# Nanobody mutations against a DUF473 domain-containing protein

Target, a DUF473 domain-containing protein from Methanococcaceae: MKALALTGVGPYAISEIVKNHVKTLSLKNICNLLALESSNVGDFLFITNVSKEDVISGTEGLIVQVKNISINNQNGYSRSCDEIESIVGKVQVELLGYASCSNVVETGLMDPSVVILKAKSVYEL

Starting nanobody, numbered sequentially like the target: QVQLVESGGGLVQAGGSLRLSCAASGFAISEYNMAWYRQAPGKEREWVAAISDDGVIIKYADSVKGRFTISRDNAKNTVYLQMNSLKPEDTAVYYCYVLVEDRYWGQGTQVTVSA

Structure prediction before any mutation:
């Protein structure tokens, strides 16, 4: 199963997804923001606390479904140099199950992370 | 090139059934998750159903759960949406969707459910 990956997600956020099955994440990492920009409500994602560069075959994580996405500029950007633009992506996810990474698709430095997953457990639909 | 072509839409009375087909070309659906979305007039496009590449994960929006069934036929490179017990609120244009390297949509097929 191919999926975009959210990497480097904090252990506390992951534990809340496991506990509550639904959580809204706030993401600022460029690769995670690119994954959200490429995603729709209804898409499946892989979530791991492992950073992008450390994801390998056998890396474990969550399979989730996207329930809502918003990407907002928290500071105004002008053509002048008087402000630093800050972009925050918010994604509401629902836990579907657990998977391990079987392969990592090589992507560019400014591309979203793509992984091939082997499902370990999936909630019944 | 990646193309998705929906068919099977039409006019049906409430309580009726339709089967939508999504013929894919330019990629093998066996390698990708597939989904159906719909858009009613004046509303945002909403997700309806999804099926993983290996068929292990199948999910439905709450509004269609128990009435709609998504399936795939990898040999025909086609995804289906069986819609039963149709209601007027199911009236929408239905779109097939895939995420390959980018998002791809079909042209849509109109489903109209009369009271």
């Amino acid at each position: 199963m191919k999926a975009l990956a959210l990497t480097g997600v904090g252990p506390y956020a992951i534990s809340e997804i496991v506990k509550n099955h639904v959580k809204t994440l706030s993401l600022k990492n460029i690769c995670n923001l690119l994954a959200l920009e490429s995603s729709n409500v209804g898409d499946f994602l892989f979530i791991t606390n492992v950073s992008k560069e450390d994801v390998i075959s056998g890396t474990e994580g969550l399979i989730v479904q996207v329930k809502n996405i918003s990407i907002n500029n928290q500071n105004g950007y002008s053509r002048s140099c008087d402000e630093i633009e800050s972009i925050v992506g918010k994604v509401q996810v629902e836990l579907l199950g657990y998977a391990s990474c079987s392969n990592v698709v090589e992507t560019g430095l400014m591309d979203p992370s793509v992984v091939i997953l082997k499902a370990k457990s999936v909630y019944e639909l | 090139q990646v193309q998705l072509v929906e068919s099977g839409g039409g006019l049906v009375q409430a309580g009726g059934s339709l089967r939508l087909s999504c013929a894919a070309s330019g990629f093998a659906i066996s390698e990708y998750n597939m989904a159906w979305y719909r858009q009613a007039p004046g509303k945002e496009r909403e997700w309806v159903a999804a099926i993983s590449d290996d068929g292990v994960i199948i999910k439905y929006a709450d509004s269609v759960k128990g009435r709609f069934t998504i399936s795939r036929d990898n040999a025909k490179n086609t995804v289906y949406l069986q819609m039963n017990s149709l209601k007027p609120e199911d009236t929408a244009v239905y779109y097939c969707y895939v995420l390959v390297e980018d998002r791809y949509w079909g042209q849509g097929t109109q489903v109209t459910v009369s009271a």

None of these nanobodies was made or assayed; all structures and binding effects are computed predictions.

## 1. Positions 56, 99 and 103

The nanobody variant carrying V56G in CDR2 and L99H and R103Q in CDR3 was expected to be a stronger binder than the starting design. Leu99 had rested against target Leu4; His99 kept that contact, reached Ser38 and hydrogen-bonded to Asp43, which leucine's side chain cannot do. Gln103 retained arginine's bond to target Asn40, while its backbone partner shifted from Glu37 and Ser39 to Ser38. Gly56 gave up packing against target Val122 and only grazed Ser121. The contributions could not be separated, and all three mutations entered the reference, the best design so far.

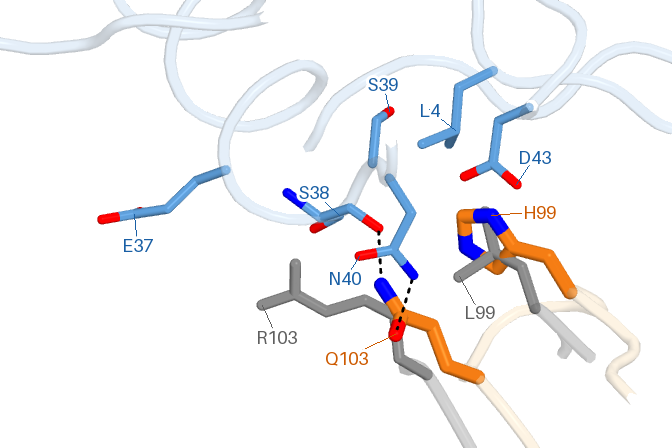
R103Q and L99H near target Leu4, Ser38, Asn40 and Asp43, with old side chains gray, new ones orange and target residues blue. Here and below, any dashes link polar atoms that lie close in one sampled model; the text goes by what most predictions agree on, which may be fewer bonds.

## 2. Positions 33 and 57

Adding N33V in CDR1 and I57F in CDR2 gave what was expected to be a stronger binder. Val33 met target Met1 and Phe44 as asparagine had, but with a nonpolar side chain. Phe57 kept isoleucine's contacts with target Phe44, Leu96 and Ser121 and extended to Ile63, Gly97, Ala119 and Val122. Elsewhere, nanobody Lys59, Tyr97 and His99 gained packing against target Phe44, Asn40 and Ser39, respectively. This variant became the reference.

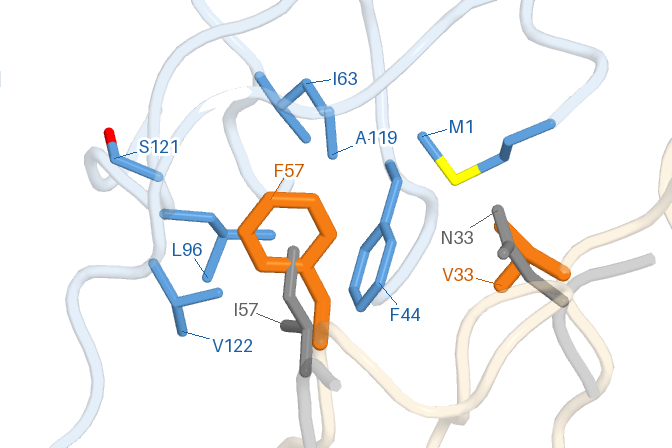
I57F and N33V beside target Met1, Phe44, Ile63 and Leu96.

## 3. Positions 57 and 97

With F57V and the CDR3 mutation Y97N, a far weaker binder was expected. The complex could not be modelled reliably, leaving only the old contacts as evidence. Phe57 had covered a largely hydrophobic patch, and Tyr97 had both packed against and hydrogen-bonded to target Asn40 and Asp43. Either shorter replacement might have fallen short of its partners.

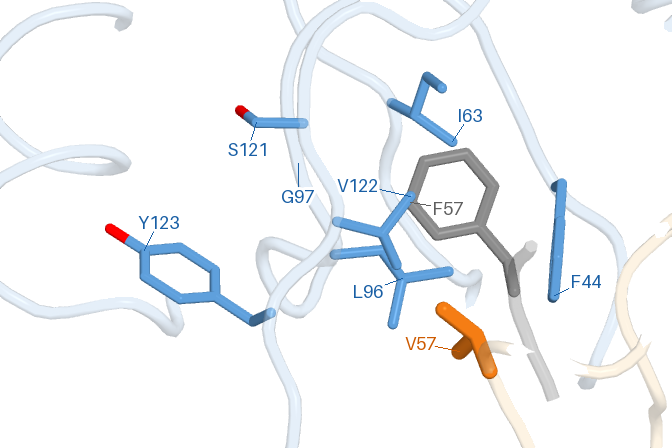
F57V against target Phe44, Ile63 and Leu96.

## 4. Positions 57 and 59

The CDR2 pair F57K and K59R was expected to make a much weaker binder, with no dependable binding geometry. Lys57 brought charge to a nonpolar site. Arg59 preserved the charge with which lysine had formed a salt bridge to target Glu94, but changed its shape. Neither mutation could be blamed individually.

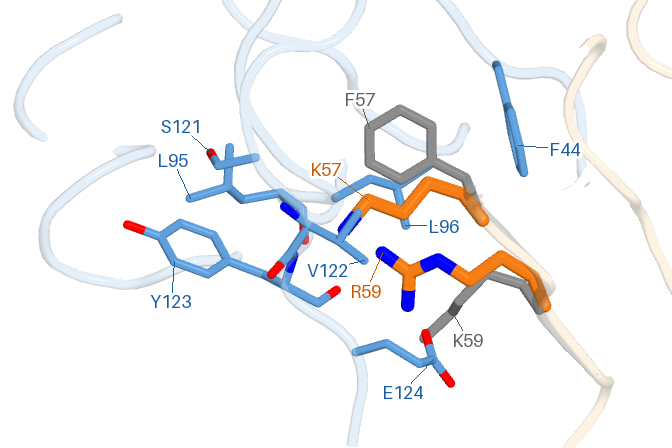
F57K and K59R, overlaid on the reference pose, near target Phe44, Leu96 and Ser121.

## 5. Position 57

F57G alone yielded a variant expected to be a far weaker binder. Its placement was uncertain, but glycine had no side chain to lay against target Phe44, Ile63 or Leu96, suggesting that this patch needed covering.

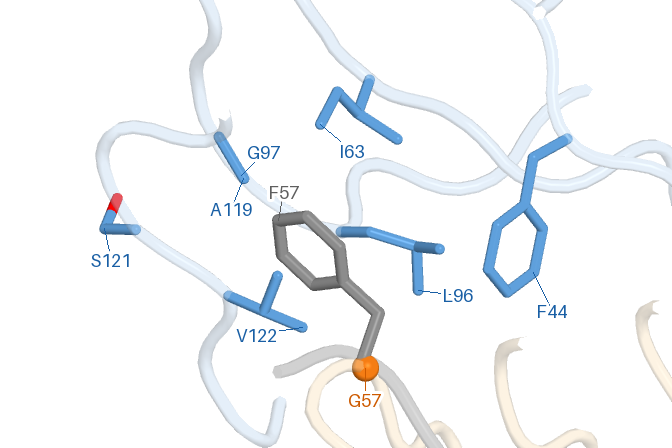
F57G at target Phe44, Ile63, Leu96 and Val122.

## 6. Position 59

The K59M variant was expected to be a much weaker binder and could not be positioned reliably. Methionine could in principle mimic the packing of lysine's hydrocarbon stem against target Phe44 and Leu96, but not its salt bridge to Glu94. The charge therefore appeared important.

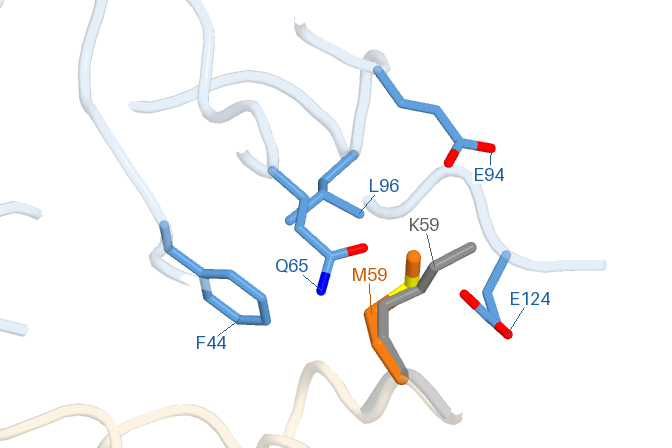
K59M, overlaid on the reference pose, near target Phe44, Glu94 and Leu96.

## 7. Position 57

Restoring isoleucine through F57I produced an expected stronger binder and a new reference. Ile57 touched only target Phe44, Leu96 and Ser121, while nanobody Lys59 lost its packing against target Phe44, and Tyr97 against Asn40. The reduced contacts did not explain the gain. This design differed from variant 1 only by N33V, so that earlier mutation was beneficial in itself, perhaps because valine suited the Phe44 ring.

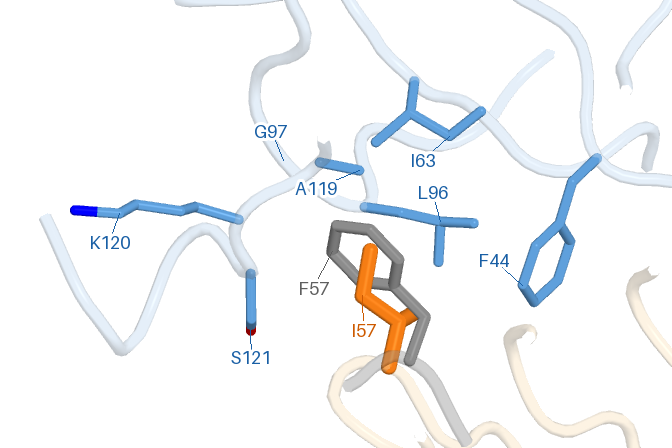
F57I among target Phe44, Leu96 and Ser121.

## 8. Positions 53, 59 and 97

Combining D53I and K59P in CDR2 with Y97H gave an expected far weaker binder whose orientation was unresolved. Asp53 had hydrogen-bonded to the backbone of target Met1, which an isoleucine side chain cannot do. Proline removed the charge facing target Glu94, and histidine shortened the reach toward Asp43.

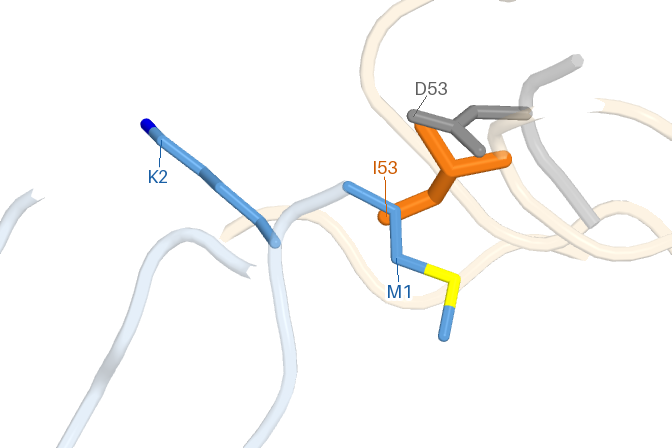
D53I, overlaid on the reference pose, beside target Met1 and Lys2.

## 9. Positions 57, 59 and 101

A much weaker binder was expected from I57E, K59Y and the CDR3 mutation E101I. No trustworthy complex emerged. Glu57 put a carboxylate where isoleucine had met target Phe44 and Leu96, and Tyr59 could not preserve the salt bridge. Any effect on nanobody Glu101's packing against target Val114 was obscured.

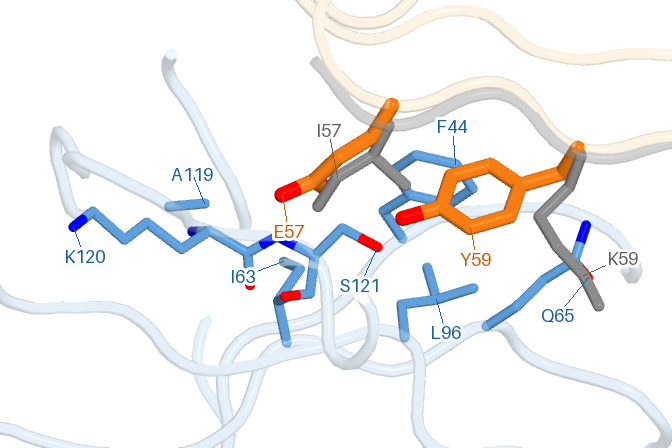
K59Y and I57E, overlaid on the reference pose, near target Phe44, Gln65 and Leu96.

## 10. Positions 56 and 103

G56V with Q103N was expected to be a far weaker binder, and its docking was uncertain. Gly56 had only brushed target Ser121 and Glu124, whereas Gln103 had bonded to the Ser38 backbone. Asparagine may have been too short, or the restored valine may have constrained CDR2.

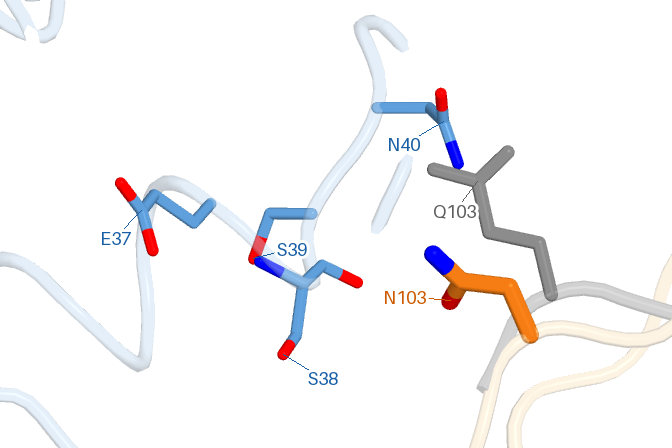
Q103N near target Ser38, Ser39 and Asn40.

## 11. Positions 52 and 97

Pairing S52G in CDR2 with Y97I led to an expected much weaker binder, without a credible arrangement on the target. Ser52 had made only glancing contact with target Met1 and Phe44, although glycine could have loosened the loop. Ile97 lacked tyrosine's hydroxyl for bonding to target Asp43.

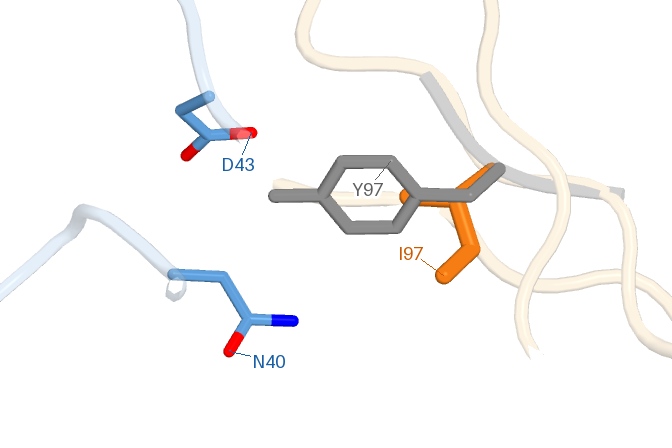
Y97I, overlaid on the reference pose, facing target Asn40 and Asp43.

## 12. Positions 53, 59 and 101

The D53H, K59F and E101A variant was expected to be a far weaker binder. With no reliable model, suspicion fell partly on losing the salt bridge to target Glu94, as with K59M. The residues contacting target Met1 and Val114 had also changed.

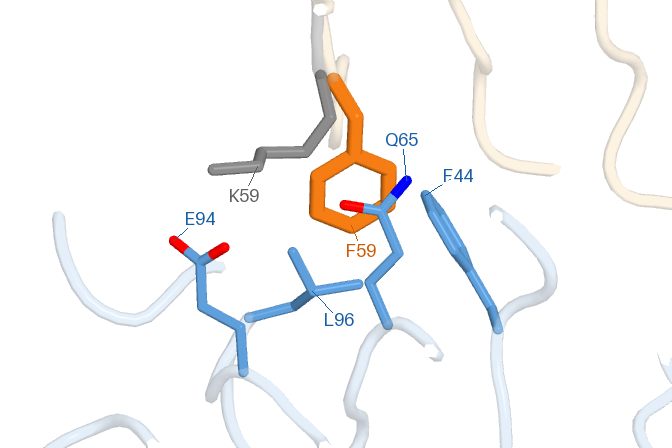
K59F, overlaid on the reference pose, near target Phe44, Glu94 and Leu96.

## 13. Positions 33, 53 and 97

V33I, D53N and Y97H together were expected to give a much weaker binder. These modest changes added bulk against target Phe44, removed the charge beside Met1 and altered the hydrogen-bond partner of Asp43. The binding mode was too uncertain to suggest which mattered.

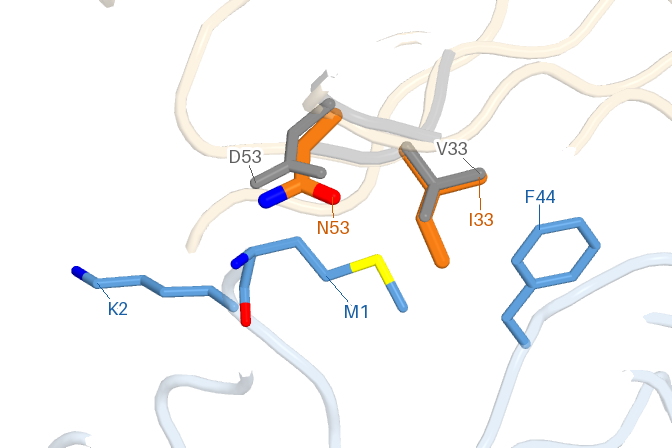
V33I and D53N, overlaid on the reference pose, near target Met1, Lys2 and Phe44.

## 14. Position 53

D53E by itself made the nanobody an expected far weaker binder, with no convincing placement. Glutamate kept the charge but added a methylene group, suggesting that the hydrogen bond to the target Met1 backbone depended on aspartate's exact reach.

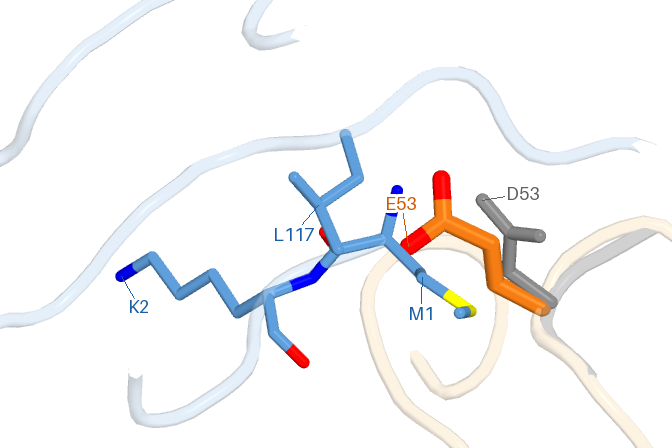
D53E, overlaid on the reference pose, near target Met1, Lys2 and Leu117.

## 15. Positions 52, 57 and 97

For S52N, I57Q and Y97E, the expectation was a much weaker binder, and the complex remained ill-defined. Asn52 enlarged a peripheral residue, Gln57 offered a polar amide to target Phe44 and Leu96, and Glu97 risked repelling target Asp43.

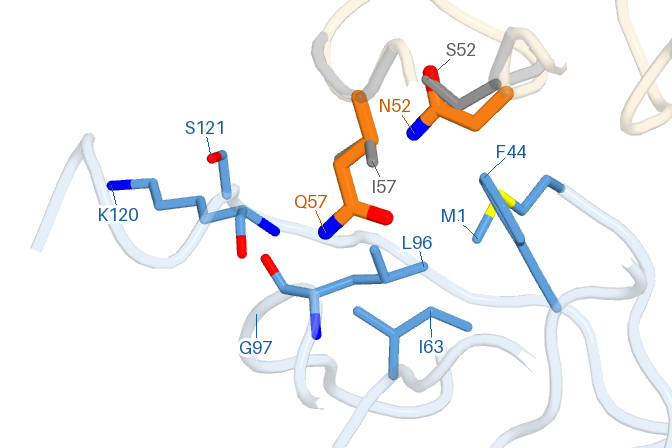
I57Q and S52N, overlaid on the reference pose, near target Met1, Phe44 and Leu96.

## 16. Position 103

The single mutation Q103F was expected to produce a far weaker binder, for which no secure position was found. Unlike glutamine or the original arginine, phenylalanine could not donate a side-chain hydrogen bond to the target backbone around Ser38, a plausible cause.

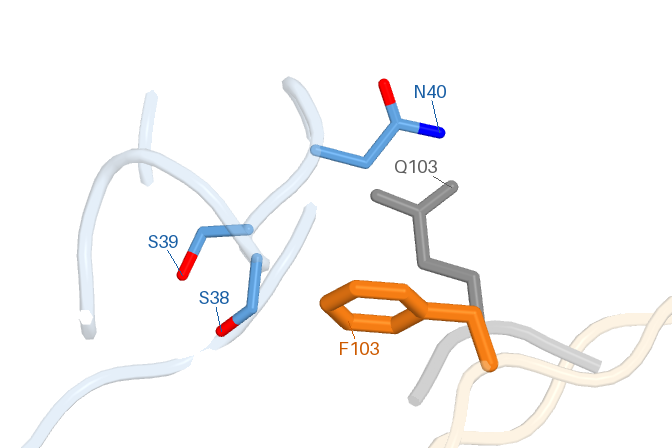
Q103F, overlaid on the reference pose, beside target Ser38, Ser39 and Asn40.

## 17. Positions 31, 53 and 57

E31N in CDR1, together with D53Y and I57V, gave an expected much weaker binder of uncertain orientation. Glu31 had bonded to target Lys2 backbone to backbone, which asparagine could also do. A bulky ring beside target Met1 or reduced coverage of Phe44 and Leu96 seemed likelier causes.

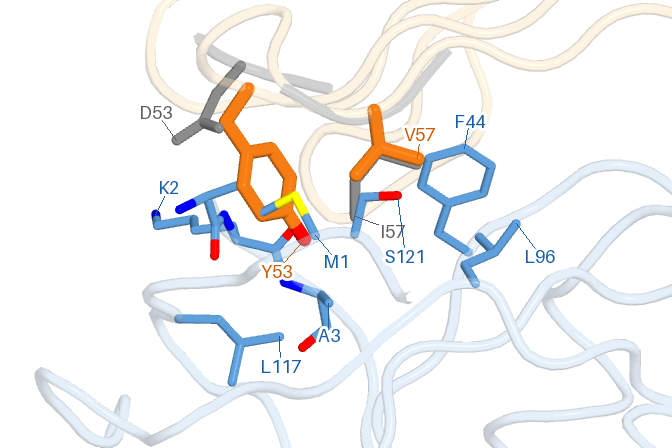
I57V and D53Y, overlaid on the reference pose, near target Met1, Phe44 and Leu96.

## 18. Positions 53 and 97

A far weaker binder was expected with D53H and Y97L, which could not be docked with confidence. Histidine changed the geometry at target Met1 and leucine could not hydrogen-bond to Asp43; either might have been responsible.

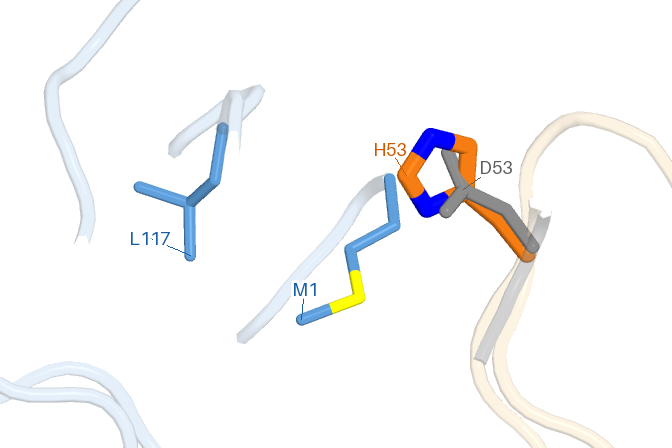
D53H, overlaid on the reference pose, near target Met1 and Leu117.

## The preferred design

Variant 7, carrying N33V, V56G, L99H and R103Q, was the best overall. Its interface was confidently modelled, and it was expected to be a far stronger binder than the starting nanobody.

Final sequence: QVQLVESGGGLVQAGGSLRLSCAASGFAISEYVMAWYRQAPGKEREWVAAISDDGGIIKYADSVKGRFTISRDNAKNTVYLQMNSLKPEDTAVYYCYVHVEDQYWGQGTQVTVSA

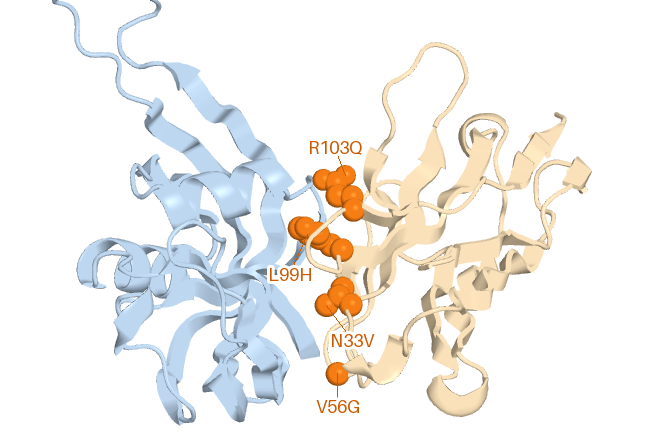
The final complex, with the target pale blue, the nanobody pale orange and side chains differing from the start as orange spheres.

The predictions favored nonpolar coverage of target Phe44 by nanobody Val33, Ala50 and Ile57, the last also meeting Leu96. Isoleucine was preferred to phenylalanine at position 57 despite touching less of the target. Framework Tyr37 and Trp47, never varied, contacted target Asn40 to Gly42 and Gln65.

Around these, the predictions favored closely matched polar side chains on the nanobody: Asp53 for the target's Met1 backbone, Lys59 for Glu94, Tyr97 and His99 for Asp43, and Gln103 for the Ser38 backbone. Single mutations argued against lengthening Asp53, stripping the side chain from position 57, neutralizing Lys59 or putting a nonpolar ring at 103. Replacing Tyr97, or placing valine or a polar residue at 57, also looked unfavorable, although those mutations were only examined alongside others.